Mutating a nanobody against a DUF1486 family protein

The target is a DUF1486 family protein from Haloquadratum walsbyi.

Target sequence: MTLSSRQIEATRAYYQSIDQDNYTKLTSLLTPEFTHQRSDQTLAGREQFVQFMRDERPVTDTTHVVESIYTDNNEVAVRGRLVQDGELLFEFVDIFSFDEDSMSGLQTYTQ

Starting nanobody sequence: QVQLQESGGGLVQAGGSLRLSCAASGRDSSLNIMGWFRQAPGKEREFVAAIVWTINKPNYADSVKGRFTISRDNAKNTVYLQMNSLKPEDTAVYYCAAKHDFFSWRNMDYWGQGTQVTVSS

A model of the two together, with the target as the first chain:
Amino acid sequence: MTLSSRQIEATRAYYQSIDQDNYTKLTSLLTPEFTHQRSDQTLAGREQFVQFMRDERPVTDTTHVVESIYTDNNEVAVRGRLVQDGELLFEFVDIFSFDEDSMSGLQTYTQ
Amino acid sequence: QVQLQESGGGLVQAGGSLRLSCAASGRDSSLNIMGWFRQAPGKEREFVAAIVWTINKPNYADSVKGRFTISRDNAKNTVYLQMNSLKPEDTAVYYCAAKHDFFSWRNMDYWGQGTQVTVSS
């Protein structure tokens, strides 16, 4: 299995872990220094990010619908939609940075 | 550009009630969180209550649970804060706030100018 294929698999597991409230699995996908950046927020550090996702999200019980995946040189870009109960919440582009098999960063763009 | 206008503040005796209103104007109907923060003199601004618009899900600070109720009027782009059983410690300037995303209860995109609520003993 190529490195790119493992990074795509990790990217799908990222969304599945969030959608299934599996924060142990989520933690296992991330480097200790993982940083999530949005226009309005930066969460630095794996433990801080996972704590936020577990305890502080305004909306839970959602599904990430992955529409397209693009890869290049240790980055994976995802275009998708977040839905809840069949209702679109927003569209997104996520850009994951990898250190080998582990995610070192995520930049999220929404509309 | 979204603008937020609060109303309904005032002076009330302890144990009394007030209802705050916040109307959003402008052409951006994609606001996903609207709510209320407050700031007492000498203290930091603190979260009071907010609602996730699309799923009509409220969230409350522990200090106001059971006493305050947030609601929305979708047709008027307005949120309301019904404040019951008011205590002197609820005295503060109350700010309406809103944001486009719903990823956190903080980092609001828009703020109102504030309305004073004073609760006397």

All structures and effects on binding described here come from computation rather than experiment.

The first design makes the mutation F103Y in the nanobody's CDR3 and is predicted to be deleterious. Tyrosine keeps the aromatic ring and adds a hydroxyl. Neither sequence can be placed reliably on the target, so there are no contacts to explain the difference. The starting nanobody remains the parent, the best design so far and the one on which new mutations are made.

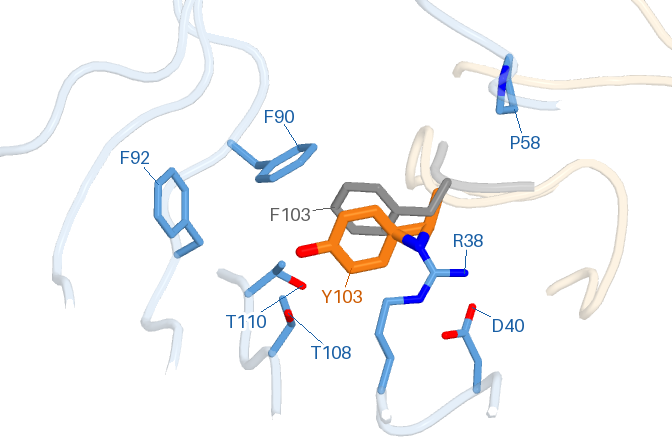
F103Y near target R38, D40 and F90, with the old side chain in gray, the new one in orange and target residues in blue. Dashes in these pictures mark polar contacts in a single prediction; the discussion ignores those that don't recur across predictions.

Combining I55Y in CDR2 with D101N and F103S in CDR3 gives a design that is inferior by the score. It adds a ring to one loop and removes a charge and a ring from the other. The binding mode is still uncertain, and the three effects cannot be separated.

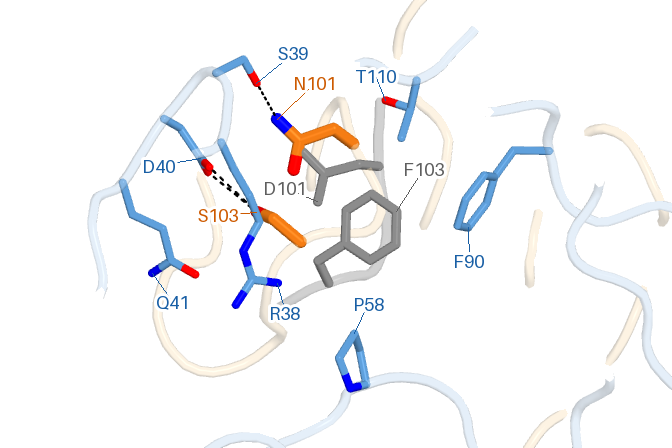
F103S and D101N, shown with target R38, D40, F90 and T110.

I55L, F102Y and F103Y together are predicted to be deleterious. These are conservative exchanges that leave position 55 aliphatic and both CDR3 positions aromatic, though more polar. Again no dependable complex emerges to suggest a cause, and the parent is unchanged.

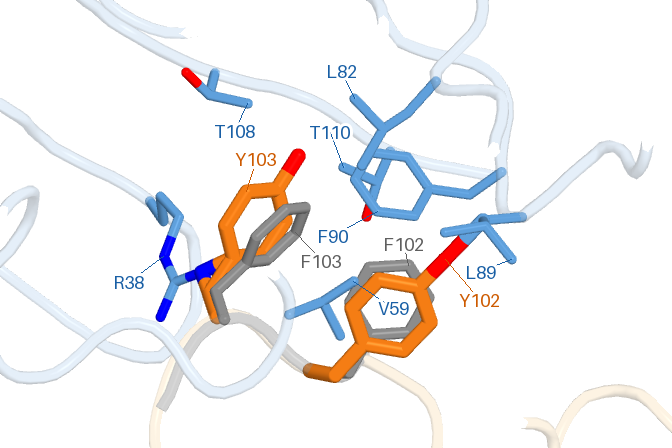
F103Y and F102Y, shown with target R38, V59, L89 and F90.

N107H, further along CDR3, is inferior to the parent by the score. It exchanges a small amide for a bulkier imidazole ring. With the nanobody's position unresolved both before and after, the reason is unknown.

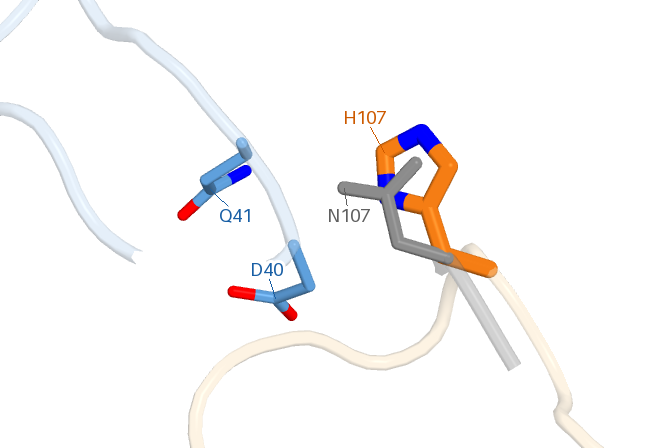
N107H beside target D40 and Q41.

The CDR3 pair F102I and F103L is predicted to be beneficial. The nanobody now takes up a well-defined position. Its I102 packs against target V59, L89 and F90, a hydrophobic patch formed by a loop and a strand. Its L103 lies against target R38, D40, F90 and T110, and makes a backbone hydrogen bond to R38. Aliphatic side chains may fit this surface better than two broad, flat rings while still burying nonpolar area. Neither mutation can take the credit alone, and both pass into the new parent.

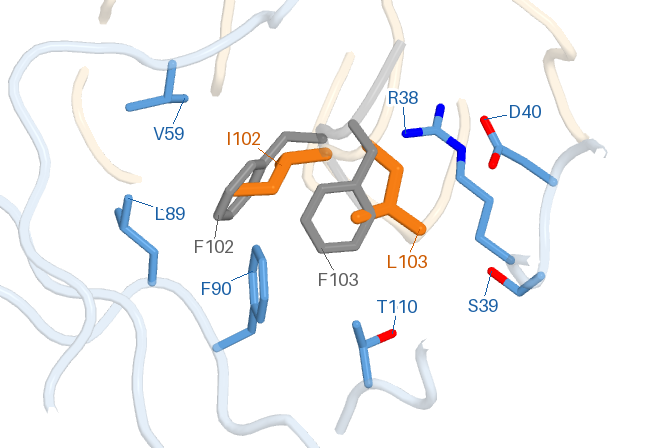
F103L and F102I among target R38, V59, L89, F90 and T110.

The next design joins I33S in CDR1 with L103I and R106K in CDR3, and is far inferior by the score. In the parent, I33 rests on target P58, L103 sits between target R38 and F90, and R106 has no consistent partner. The mutant loses its defined placement. Serine may offer the proline too little nonpolar surface, or isoleucine, which branches closer to the backbone, may fit the leucine site poorly.

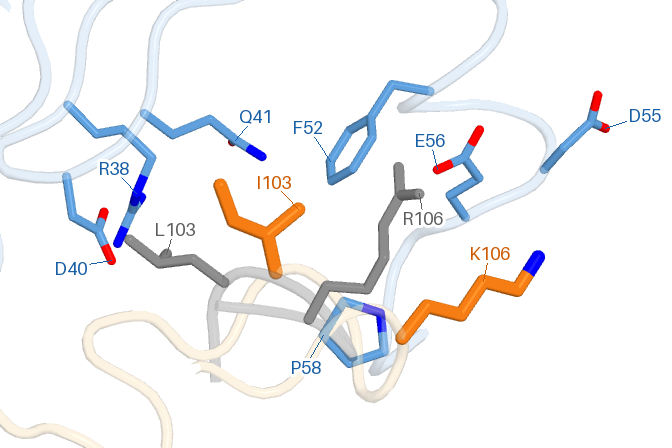
L103I and R106K, shown with target R38, D40, F52 and E56.

K57N in CDR2 is predicted to be deleterious. Both lysine and asparagine form a hydrogen bond to the backbone of target P58, so the contacts do not explain the loss. Lysine's reach, or its positive charge near an acidic target, could matter. The parent keeps K57.

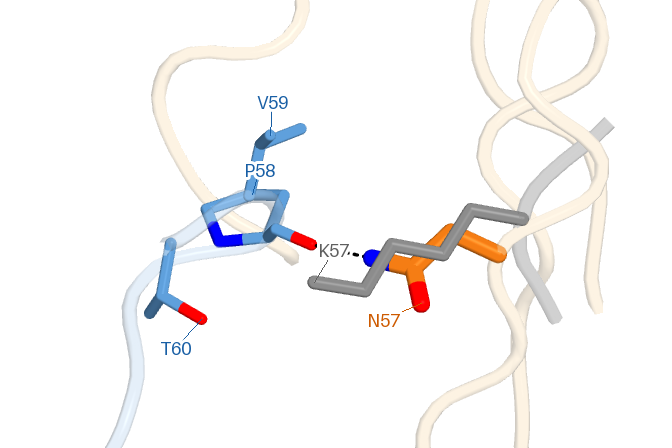
K57N next to target P58, V59 and T60.

Pairing K57N with L103F is predicted to be strongly deleterious. The model no longer settles on a complex, whereas with K57N alone it does. That comparison points to the restored phenylalanine as the source of the extra damage. Its ring is probably a poor match for the space that leucine occupies among target R38, D40, F90 and T110.

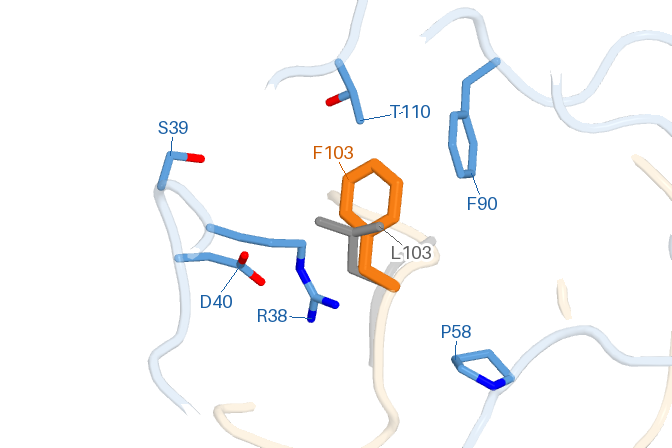
L103F among target R38, D40, F90 and T110.

A design carrying I55V, K57N and L103W is far inferior by the score. Valine trims a side chain that packs against target V59, while tryptophan brings an even larger ring to the leucine site, and no reliable binding mode remains. This agrees with a preference for leucine at 103, although the two CDR2 mutations may share the blame.

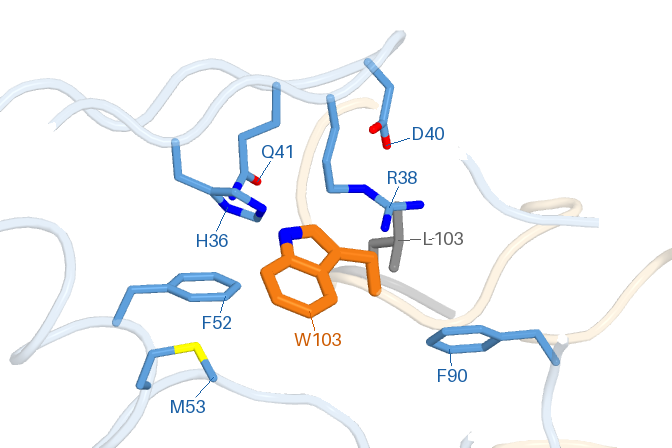
L103W, shown with target R38, D40, F52 and F90.

I33E, I102V and S104A in combination are predicted to be strongly deleterious. Each alters a contact in the parent. Glutamate puts a charge where I33 meets target P58, and valine shortens the side chain lying on target V59, L89 and F90. Alanine removes the hydroxyl of S104, a residue that hydrogen-bonds to target D40 and packs against target F52. Any of these could explain why the complex becomes uncertain.

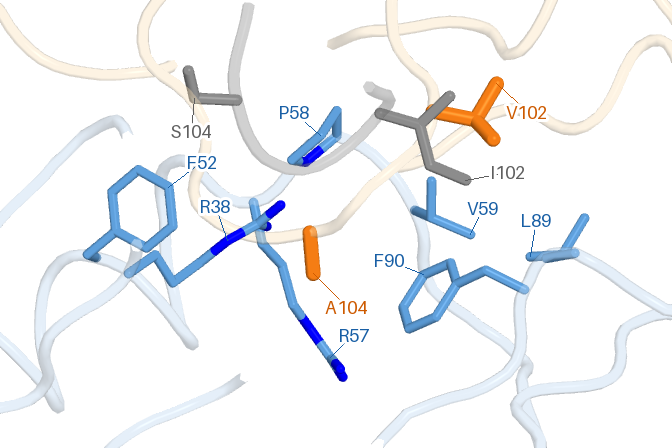
I102V and S104A, shown with target F52, V59, L89 and F90.

N32G in CDR1 with D101N in CDR3 is superior by the score. Position 32 has no lasting contact in either form, but D101 holds a negative charge close to target D40. Asparagine keeps about the same shape without the charge, and only grazes target S39, D40 and T110. Nanobody S104 also gains a hydrogen bond to target R38.

Relief of repulsion is a plausible explanation, though glycine could contribute by changing the shape of CDR1. D101N appeared earlier in an inferior design, but with other mutations and before there was a defined interface. N32G and D101N both join the parent.

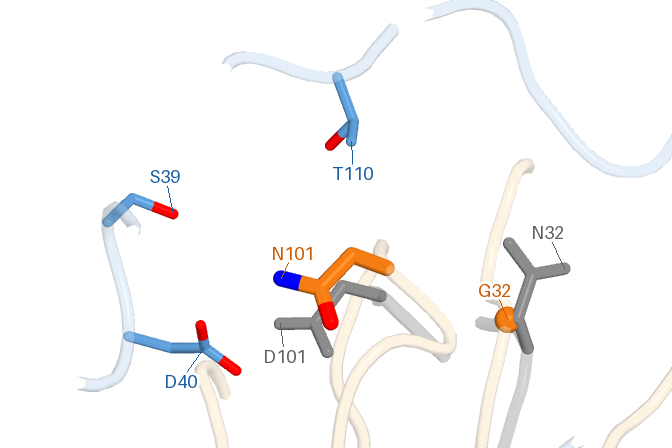
D101N and N32G, shown with target S39, D40 and T110.

I55N is predicted to be deleterious. This CDR2 residue gives up its packing against target V59 and forms a hydrogen bond to target Q84 instead. A new hydrogen bond need not be a net gain, because both partners must shed water to form it. Here the nonpolar contact appears to be worth more, and I55 stays.

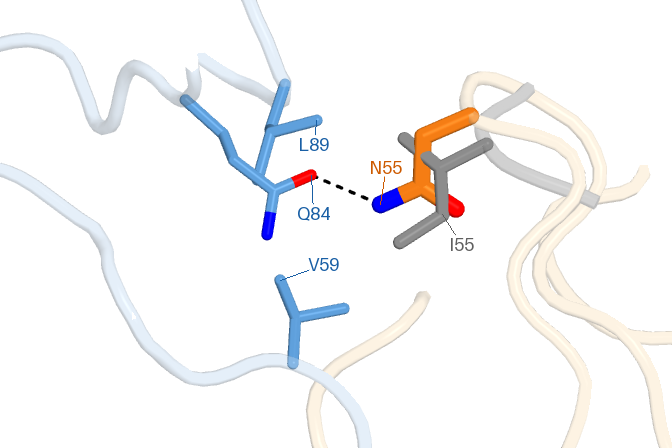
I55N near target V59, Q84 and L89.

The single mutation N101H is far inferior by the score. The parent's asparagine makes only glancing contact with target S39, D40 and T110, yet histidine leaves the nanobody without a clear placement. There may be little room for a ring here, or asparagine may help shape the loop. Light contact does not mean that a position is free to vary.

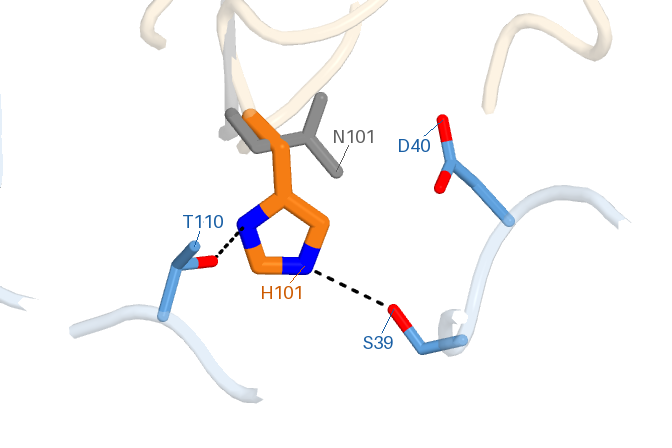
N101H beside target S39, D40 and T110.

N101Y with R106F is predicted to be strongly deleterious. In the current parent, R106 forms a salt bridge with E56 on a target helix, which phenylalanine cannot do. Tyrosine, like histidine before it, puts a ring at 101, and the binding mode is again unresolved. Since a ring at 101 may be enough to cause this, the value of the salt bridge remains unclear.

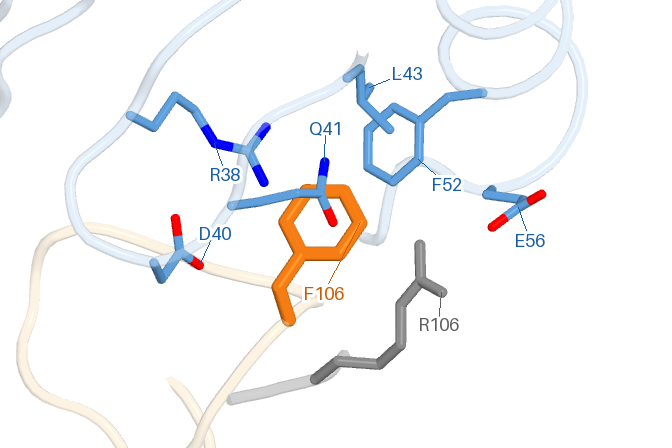
R106F, with the variant laid onto the parent's pose, near target D40, Q41, F52 and E56.

The CDR3 mutations K99R and N101H make a design that is far inferior by the score. The parent's K99 forms a salt bridge with target D40. Arginine preserves the charge in a broader group, but the mutant yields no trustworthy complex. N101H does the same on its own, so this shows only that K99R fails to rescue it.

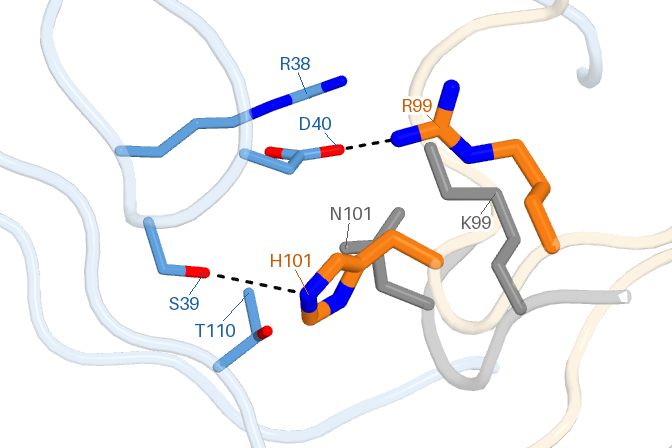
N101H and K99R, shown with target R38, S39, D40 and T110.

T54K in CDR2 is predicted to be beneficial. Threonine scarcely reaches target L89, whereas the longer lysine packs along target E87 and hydrogen-bonds to the backbone of target L88. The added length seems to turn a marginal position into a useful contact with this strand. A positive charge may also suit the neighboring glutamate, although no salt bridge is seen. K54 is carried forward.

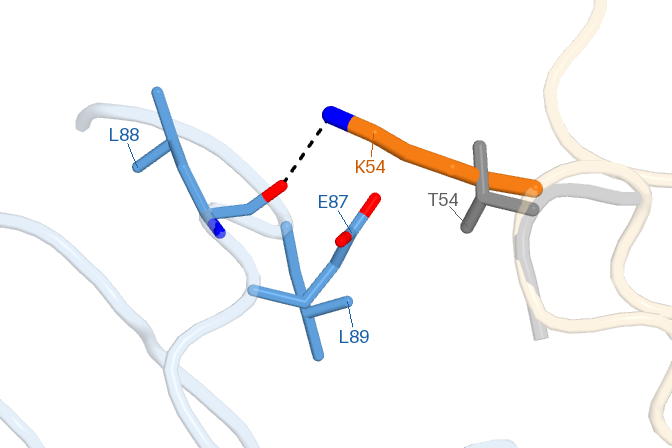
T54K alongside target E87, L88 and L89.

D28T in CDR1, W53L in CDR2 and R106T in CDR3 are together superior by the score. Positions 28 and 53 make no persistent contact before or after. In the parent that carries K54, R106 only brushes target D40, and threonine does likewise. Elsewhere, nanobody S104 gains a hydrogen bond to target D40, while N101 loses its bond to that residue and the L103 backbone loses its bond to target R38. These mixed changes do not clearly explain the gain, which may arise indirectly through loop shape. All three mutations enter the parent.

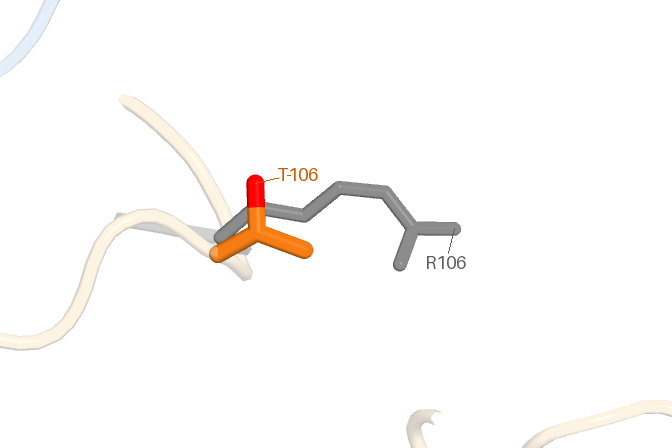
R106T, with no target residue close enough to be drawn.

K57S in CDR2 with W105F in CDR3 is predicted to be deleterious. The short serine loses lysine's hydrogen bond to the backbone of target P58, while phenylalanine rests on that proline as tryptophan does. Nanobody N59 picks up a hydrogen bond to the same backbone, K99 packs against target D40, and T106 hydrogen-bonds to target Q41, but these additions do not make up the difference. Losing lysine is a plausible cost, given the result for K57N, though the smaller ring at 105 may also matter.

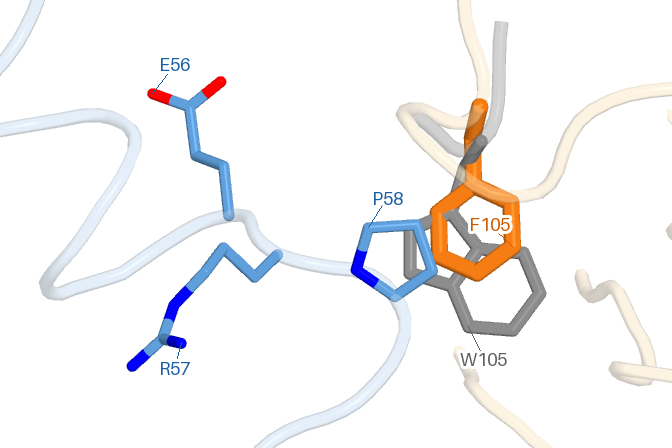
W105F near target E56, R57 and P58.

S104K and N107V, both in CDR3, give a design that is far inferior by the score. The parent's S104 tucks against target F52 and hydrogen-bonds to target D40 and Q41, and its N107 packs against those same two polar residues. Lysine is probably too long for the serine site, and valine offers a polar surface no polar group. The nanobody loses its defined position, and either mutation could be responsible.

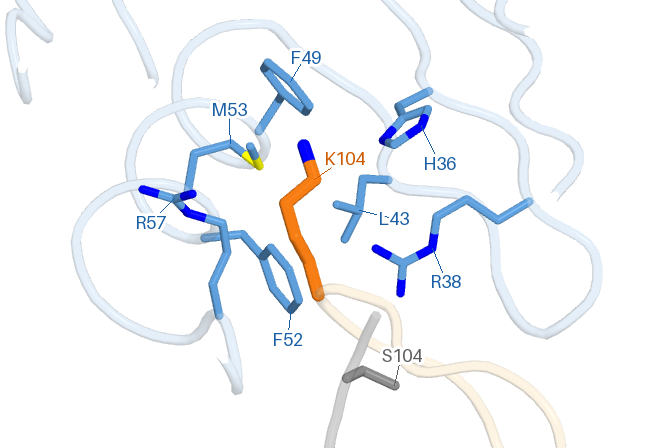
S104K, with the variant laid onto the parent's pose, among target R38, F49, F52 and M53.

The best design overall is therefore the parent carrying D28T, N32G, W53L, T54K, D101N, F102I, F103L and R106T. It is far superior to the starting nanobody by the score, and its interface is predicted with confidence.

Final sequence: QVQLQESGGGLVQAGGSLRLSCAASGRTSSLGIMGWFRQAPGKEREFVAAIVLKINKPNYADSVKGRFTISRDNAKNTVYLQMNSLKPEDTAVYYCAAKHNILSWTNMDYWGQGTQVTVSS

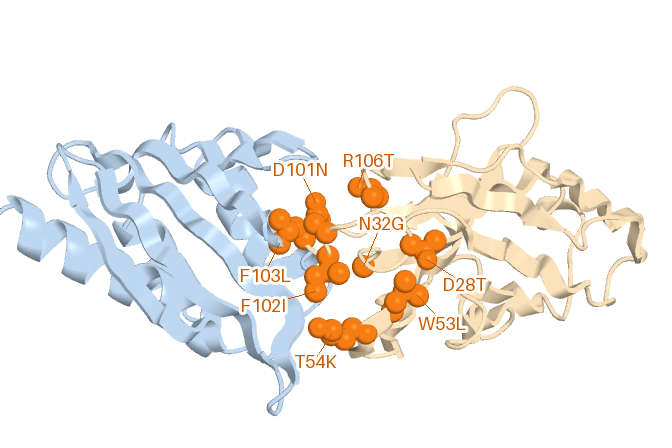
The whole final complex, with the target in pale blue, the nanobody in pale orange and side chains that differ from the start as orange spheres.

The predictions favor a binder whose CDR3 presents medium-sized aliphatic side chains, with I102 on target L89 and F90, and L103 on target R38, F90 and T110. Around target D40 and Q41 they favor polar partners: a positive K99 for the salt bridge, a compact and neutral N101, a small hydrogen-bonding S104, and the amide of N107. The target loop holding P58 and V59 is covered by the nanobody's hydrophobic residues, I33 and W105 on the proline and V52 and I55 on the valine. Long lysines at CDR2 positions 54 and 57 reach the target backbone at L88 and P58, respectively.

The predictions most clearly disfavor a ring at nanobody position 101 or 103, and asparagine in place of I55 or K57. An acidic side chain beside target D40, a polar residue at 33 and a bulky one at 104 also look best avoided, although that evidence comes only from designs with more than one mutation.